# Side-chain changes in a minibinder against a DUF6504 protein

The target was a DUF6504 domain-containing protein from unclassified Bacillota: MPRFIGKPAEVECSAGSTTPTAFAWNDTEMQVVKIVAEWQDFGFGGAHPIARTWRTRRHRNYYRILCSDGHTYEIYLDRGSGRREWHVYRQVD

The starting design was a 64-residue minibinder: GFSVDEFIRDVMKELKKFGIDPDYARKKFKEFKKEFGDDVSVNTAEDFVRVYFGEDFFYEVFIN

In silico complex, binder last:
């Protein structure tokens, strides 16, 4: 039962890394049990008028994470254009 | 800054061209505004479009 979340997150990482160990959004807090997948998404410029108007440069590190509530979530670190901002994308199950 | 209303207006035009039901799209964007308000990141808005209108539409309009 995937559920969109789409919220900014505060994320704790292992020392000297971007590997998450815990994260929170709104009033919800999670501990990372296991990182089950990790991937990157690079956005190279598109020609479509929507892309030209609203395009954010995308450089995102995604993590799929088994969490302390027994559910699996996907979060990402947005590094586009020098940004360093975490988001909780969705609950996968 | 980012304008949610202008974003929705632009995306609605492209959804119609792509063949997505306009009534479904209007309902989804109404739900989006209720949940997230008018002060949201463009990341959230784009992610919403990807999740609710599909990877093919998202790729065509935002990536390609």
């Amino acid at each position: 039962m995937p559920r969109f979340i789409g919220k900014p997150a505060e994320v704790e990482c292992s020392a000297g890394s971007t590997t998450p160990t815990a994260f929170a959004w709104n009033d919800t807090e999670m501990q990372v049990v296991k990182i089950v997948a990790e991937w990157q998404d690079f956005g190279f410029g598109g020609a479509h008028p929507i892309a030209r108007t609203w395009r954010t440069r995308r450089h995102r590190n995604y993590y799929r994470i088994l969490c302390s509530d027994g559910h699996t979530y996907e979060i990402y670190l947005d590094r586009g254009s020098g940004r360093r901002e975490w988001h909780v994308y969705r609950q996968v199950d | 800054g980012f304008s949610v209303d202008e974003f929705i207006r632009d995306v609605m035009k492209e959804l119609k061209k792509f063949g997505i039901d306009p009534d479904y799209a209007r309902k989804k964007f109404k739900e989006f505004k209720k949940e997230f308000g008018d002060d949201v990141s463009v990341n959230t808005a784009e992610d919403f479009v990807r999740v609710y209108f599909g990877e093919d539409f998202f790729y065509e309009v935002f990536i390609n």

In the starting model, binder helix 1 lay against target H48, I50 and W54, helix 2 met F4, G6 and K7, helix 3 crossed a strand surface bearing R60, Y76 and Y89, and helix 4 returned toward I50. All structures and effects on binding were computed, not measured. Each mutant was compared with the parent sequence, meaning the best design up to that point.

1. The N43D change replaced a helix 3 asparagine that hydrogen-bonded to target R60 and D78 and rested on H87. Predicted affinity turned out essentially unchanged, and the starting design remained the parent. The aspartate hydrogen-bonded to target T56 but lay near the like charge of D78, while binder E46 and D47 gained salt bridges to target R55 and R58. Gains and losses may have cancelled.

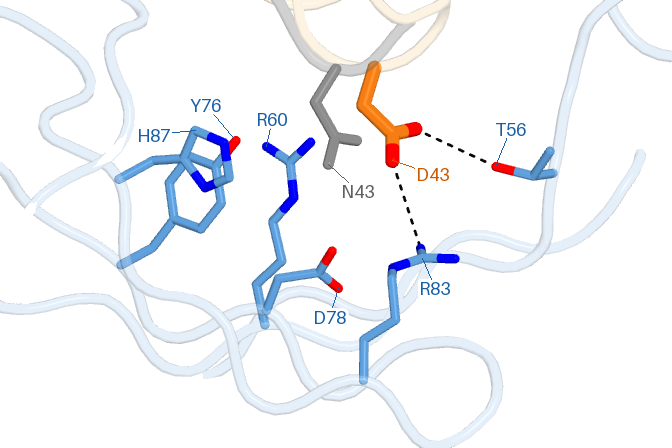
N43D beside target T56, R60, D78 and H87, with the old side chain gray, the new one orange and target residues blue. These views use one predicted model apiece and draw its polar contacts as dashes; the text follows the consensus of the predictions, so the two can differ.

2. D56K reversed the charge of a helix 4 residue that had no steady contact with the target. The mutant came out ahead in the prediction and became the parent sequence. The lysine made no steady contact either, but binder V42 now met target W54 and binder D47 paired with target R58, while binder N43 lost its hydrogen bonds. The benefit was presumably indirect, and the contacts did not establish its cause.

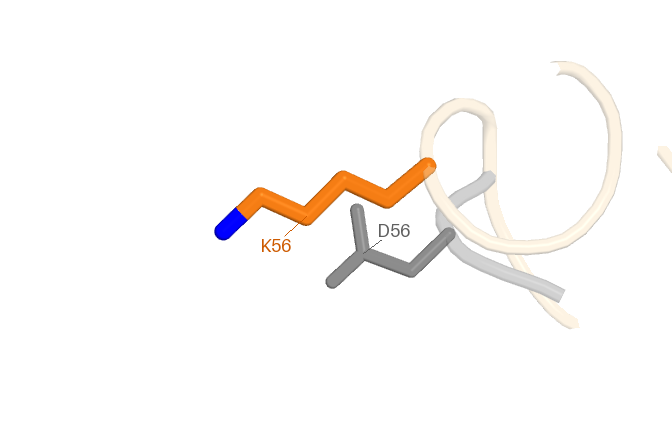
D56K, with no target residue close enough to be drawn.

3. F36L exchanged a helix 2 phenylalanine that lay against target F4, G6 and K7. Modelled binding was greatly reduced, so F36 stayed. Leucine reached F4 and K7 but not G6, and the neighboring binder E35 lost its salt bridge to K7. A broad, flat ring probably covered the backbone exposed at the glycine better than a branched chain could.

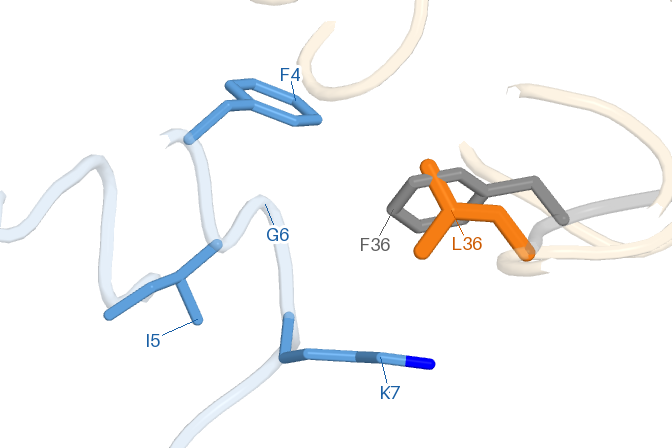
F36L beside target F4, I5, G6 and K7.

4. E46Q neutralized a helix 3 glutamate that, in the parent, formed a salt bridge with target R58. The change increased predicted affinity and was carried forward with D56K. Glutamine hydrogen-bonded to the backbone of target W54 and to T56, against which it also packed. An amide can donate hydrogen bonds as well as accept them, which may have suited this loop better than a carboxylate.

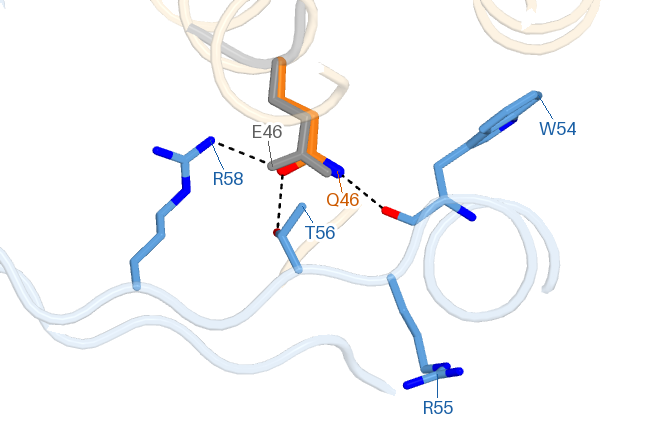
E46Q beside target W54, R55, T56 and R58.

5. E6R reversed the charge of a helix 1 glutamate that leaned on target W54. The mutation spared computed affinity without improving it, and was not kept. Arginine leaned on the same tryptophan, suggesting that the contact depended on the side chain's hydrocarbon stem more than on its charge.

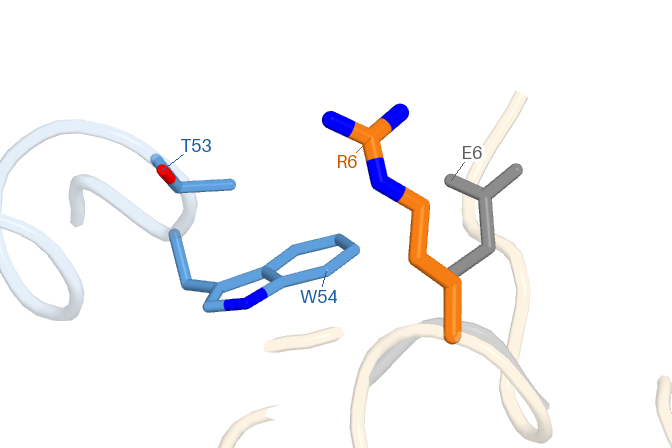
E6R beside target T53 and W54.

6. N43Q lengthened the helix 3 asparagine, which by now simply rested against target T56. Predicted affinity was about the same, and the parent was retained. Glutamine also rested on T56, so its extra reach apparently found nothing useful.

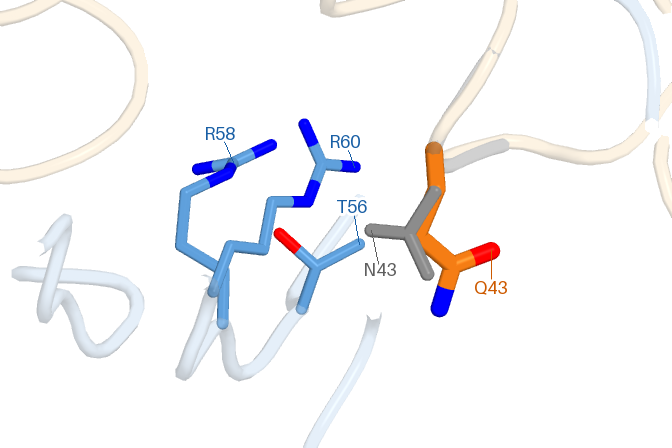
N43Q beside target T56, R58 and R60.

7. F7Q put a polar amide in place of the helix 1 phenylalanine that packed against target W54. In the prediction this mutant fell far behind the parent and was discarded. It could not be placed on the target with confidence, so its contacts were unknown. Loss of the aromatic partner for W54 was a plausible cause, although the binder's own packing may also have suffered.

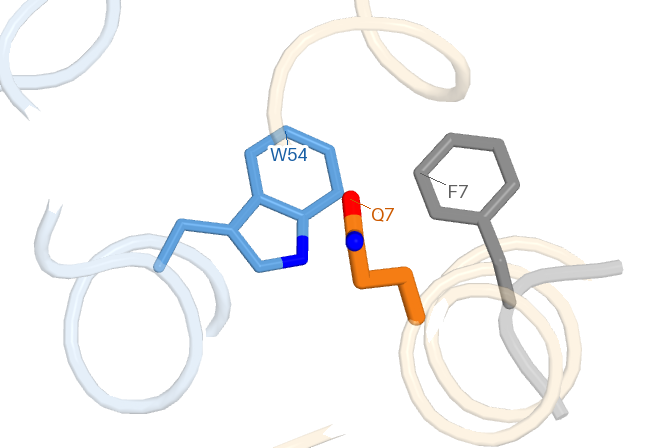
F7Q beside target W54.

8. V51A shortened a helix 3 valine seated among target F4, Y89 and R90. Modelled binding was reduced, and valine was retained. Alanine still touched F4 and Y89, and its backbone hydrogen-bonded to Y89, but it no longer reached R90. The lone methyl group probably left the site underfilled.

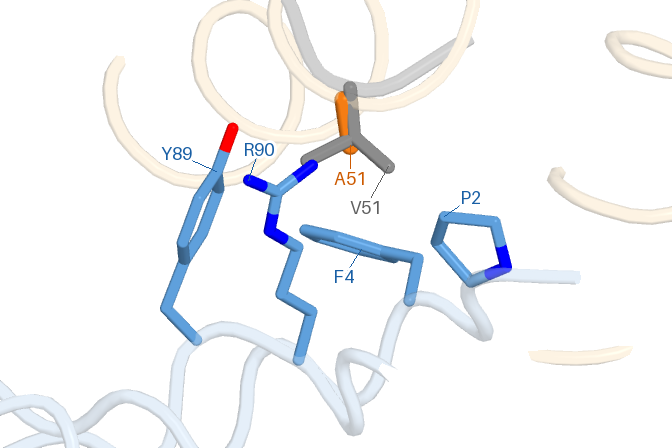
V51A beside target P2, F4, Y89 and R90.

9. V51L enlarged the same valine between target F4, Y89 and R90. The change sharply decreased predicted affinity and was dropped. Leucine kept these partners and added P2, but elsewhere binder E35 and Q46 lost their packing against target K7 and T56. Together with the alanine result, this suggested a site fitted to valine, where extra bulk disturbed the binder's seating.

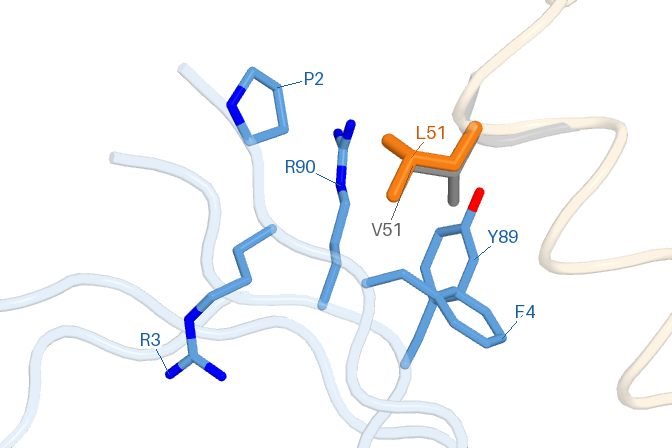
V51L beside target P2, R3, F4, Y89 and R90.

10. N43E placed a longer, acidic side chain where the helix 3 asparagine touched target T56. The mutation left computed affinity about where it was, and the parent stood. Glutamate touched T56 but formed no salt bridge with the nearby target arginines. Since aspartate and glutamine had also been neutral, position 43 appeared indifferent among these polar residues.

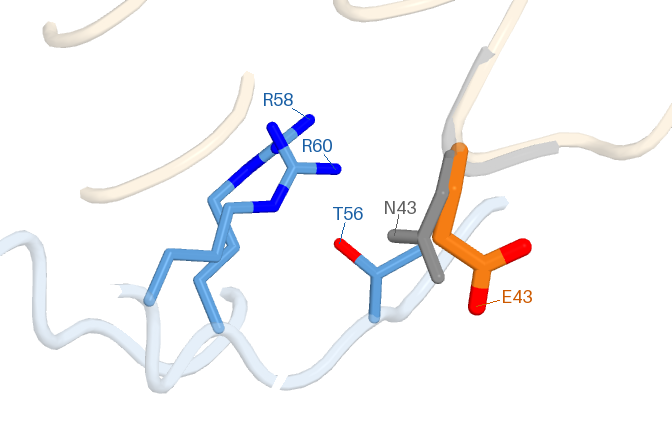
N43E beside target T56, R58 and R60.

11. Y52M replaced a helix 3 tyrosine that packed against target R3 and F4 and hydrogen-bonded to the F4 backbone. Predicted affinity turned out much the same, so tyrosine was kept. Methionine only grazed target P2 and F4, but binder F32 now packed against F4 as well. That contact may have compensated, and the tyrosine's hydrogen bond was evidently dispensable in this model.

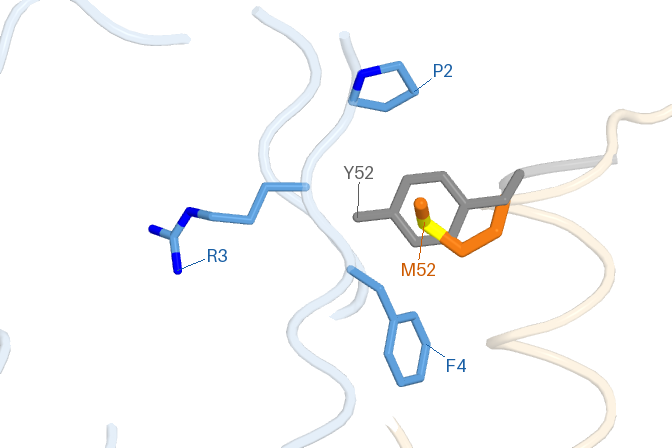
Y52M beside target P2, R3 and F4.

12. E14G removed a helix 1 side chain that hydrogen-bonded to target H48 and lay against both H48 and I50. The mutant was predicted to trail the parent by a wide margin and was set aside. Glycine made no steady contact, and the hydrogen bonds from binder D10 to target W54 and binder D47 to target Y76 also disappeared. Both the missing contacts and glycine's tendency to loosen helices could have contributed.

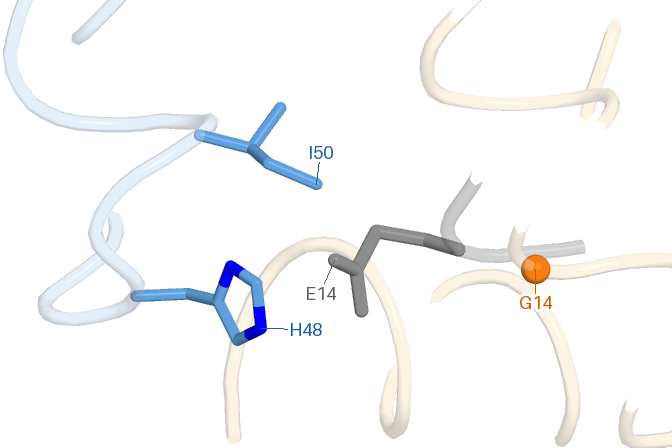
E14G beside target H48 and I50.

13. F7L substituted an aliphatic side chain for the helix 1 ring that lay on target W54. Modelled binding was greatly reduced, and F7 again stayed. Leucine still touched W54, but the pose shifted: binder E6 lost its packing on that residue, and D10 and E14 lost their hydrogen bonds to target W54 and H48. With glutamine also unfavorable, the ring's size and shape seemed to position helix 1 in a way that hydrophobicity alone could not.

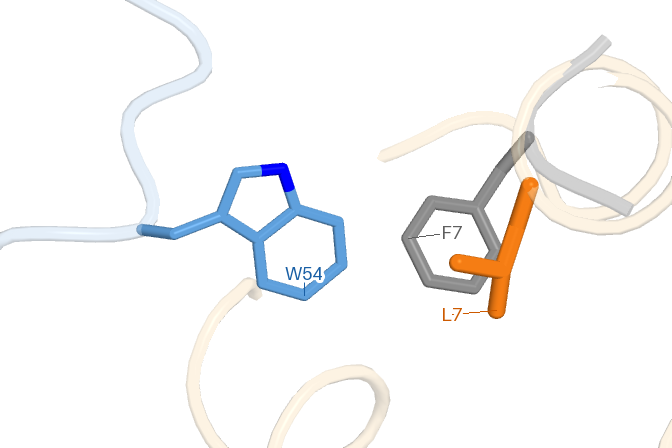
F7L beside target W54, with the old binder laid onto the new pose.

14. P22E replaced a helix 2 proline that had no steady contact with the target. The change did not appreciably alter predicted affinity and was not adopted. Glutamate likewise found no partner, consistent with a position outside the interface.

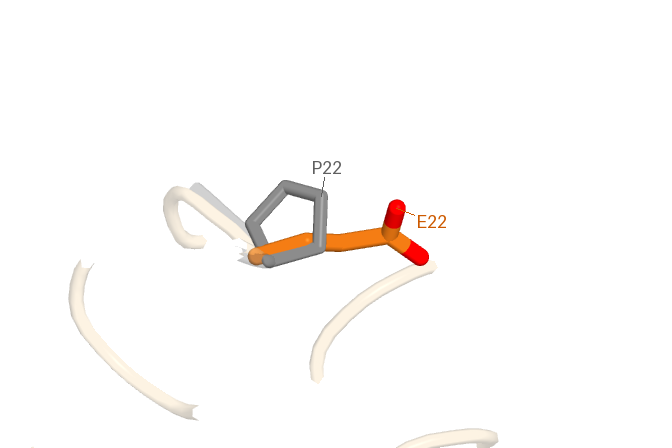
P22E, with no target residue close enough to be drawn.

15. E6Q removed the charge from the helix 1 glutamate lying against target W54. The mutation spared computed affinity, and the parent was unchanged. Glutamine kept the contact, as arginine had, supporting the inference that a long side chain served here whether negative, positive or neutral.

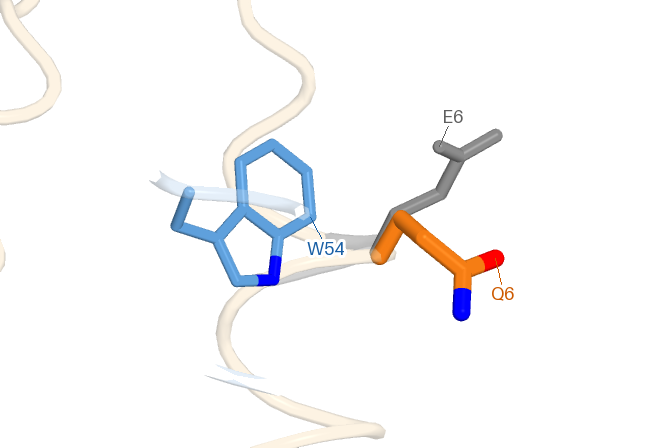
E6Q beside target W54.

16. Y52F removed the hydroxyl from the helix 3 tyrosine that packed on target R3 and F4 and bonded to the F4 backbone. Predicted affinity was far lower, and the change was rejected. The binder took a different pose, with residue 52 away from F4 and its backbone hydrogen-bonded to target R58. Because methionine also lacked the hydroxyl and was tolerated, the lost hydrogen bond alone could not explain this result, and its cause remained unclear.

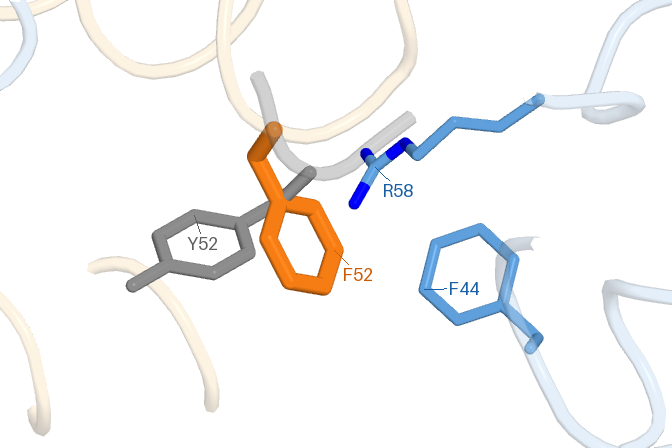
Y52F beside target F44 and R58, with the old binder laid onto the new pose.

The best design overall was E46Q/D56K, which had a confidently modelled interface and was predicted to bind far better than the starting design: GFSVDEFIRDVMKELKKFGIDPDYARKKFKEFKKEFGDDVSVNTAQDFVRVYFGEKFFYEVFIN

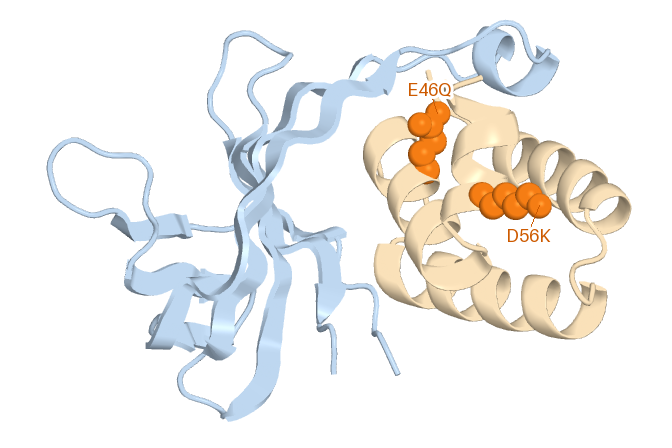
The final complex, with the target pale blue, the binder pale orange and the side chains changed by E46Q/D56K as orange spheres.

The predictions favored a binder that gripped both the W54 region and the F4 region of this target with closely fitting side chains. The first called for phenylalanine at binder position 7 against W54, glutamate rather than glycine at 14 against H48 and I50, and glutamine at 46 to hydrogen-bond with the W54 backbone and T56. The second called for phenylalanine at 36 across F4, G6 and K7, valine at 51 among F4, Y89 and R90, and tyrosine or methionine at 52. Lysine was preferred to aspartate at 56, despite making no steady contact. Binder D47 paired with target R60 and Y76 but was never varied, while positions 6, 22 and 43 accepted every polar substitution tried. The predictions argued against replacing the rings at 7 and 36, shrinking or enlarging V51, removing the side chain at 14, or using phenylalanine at 52.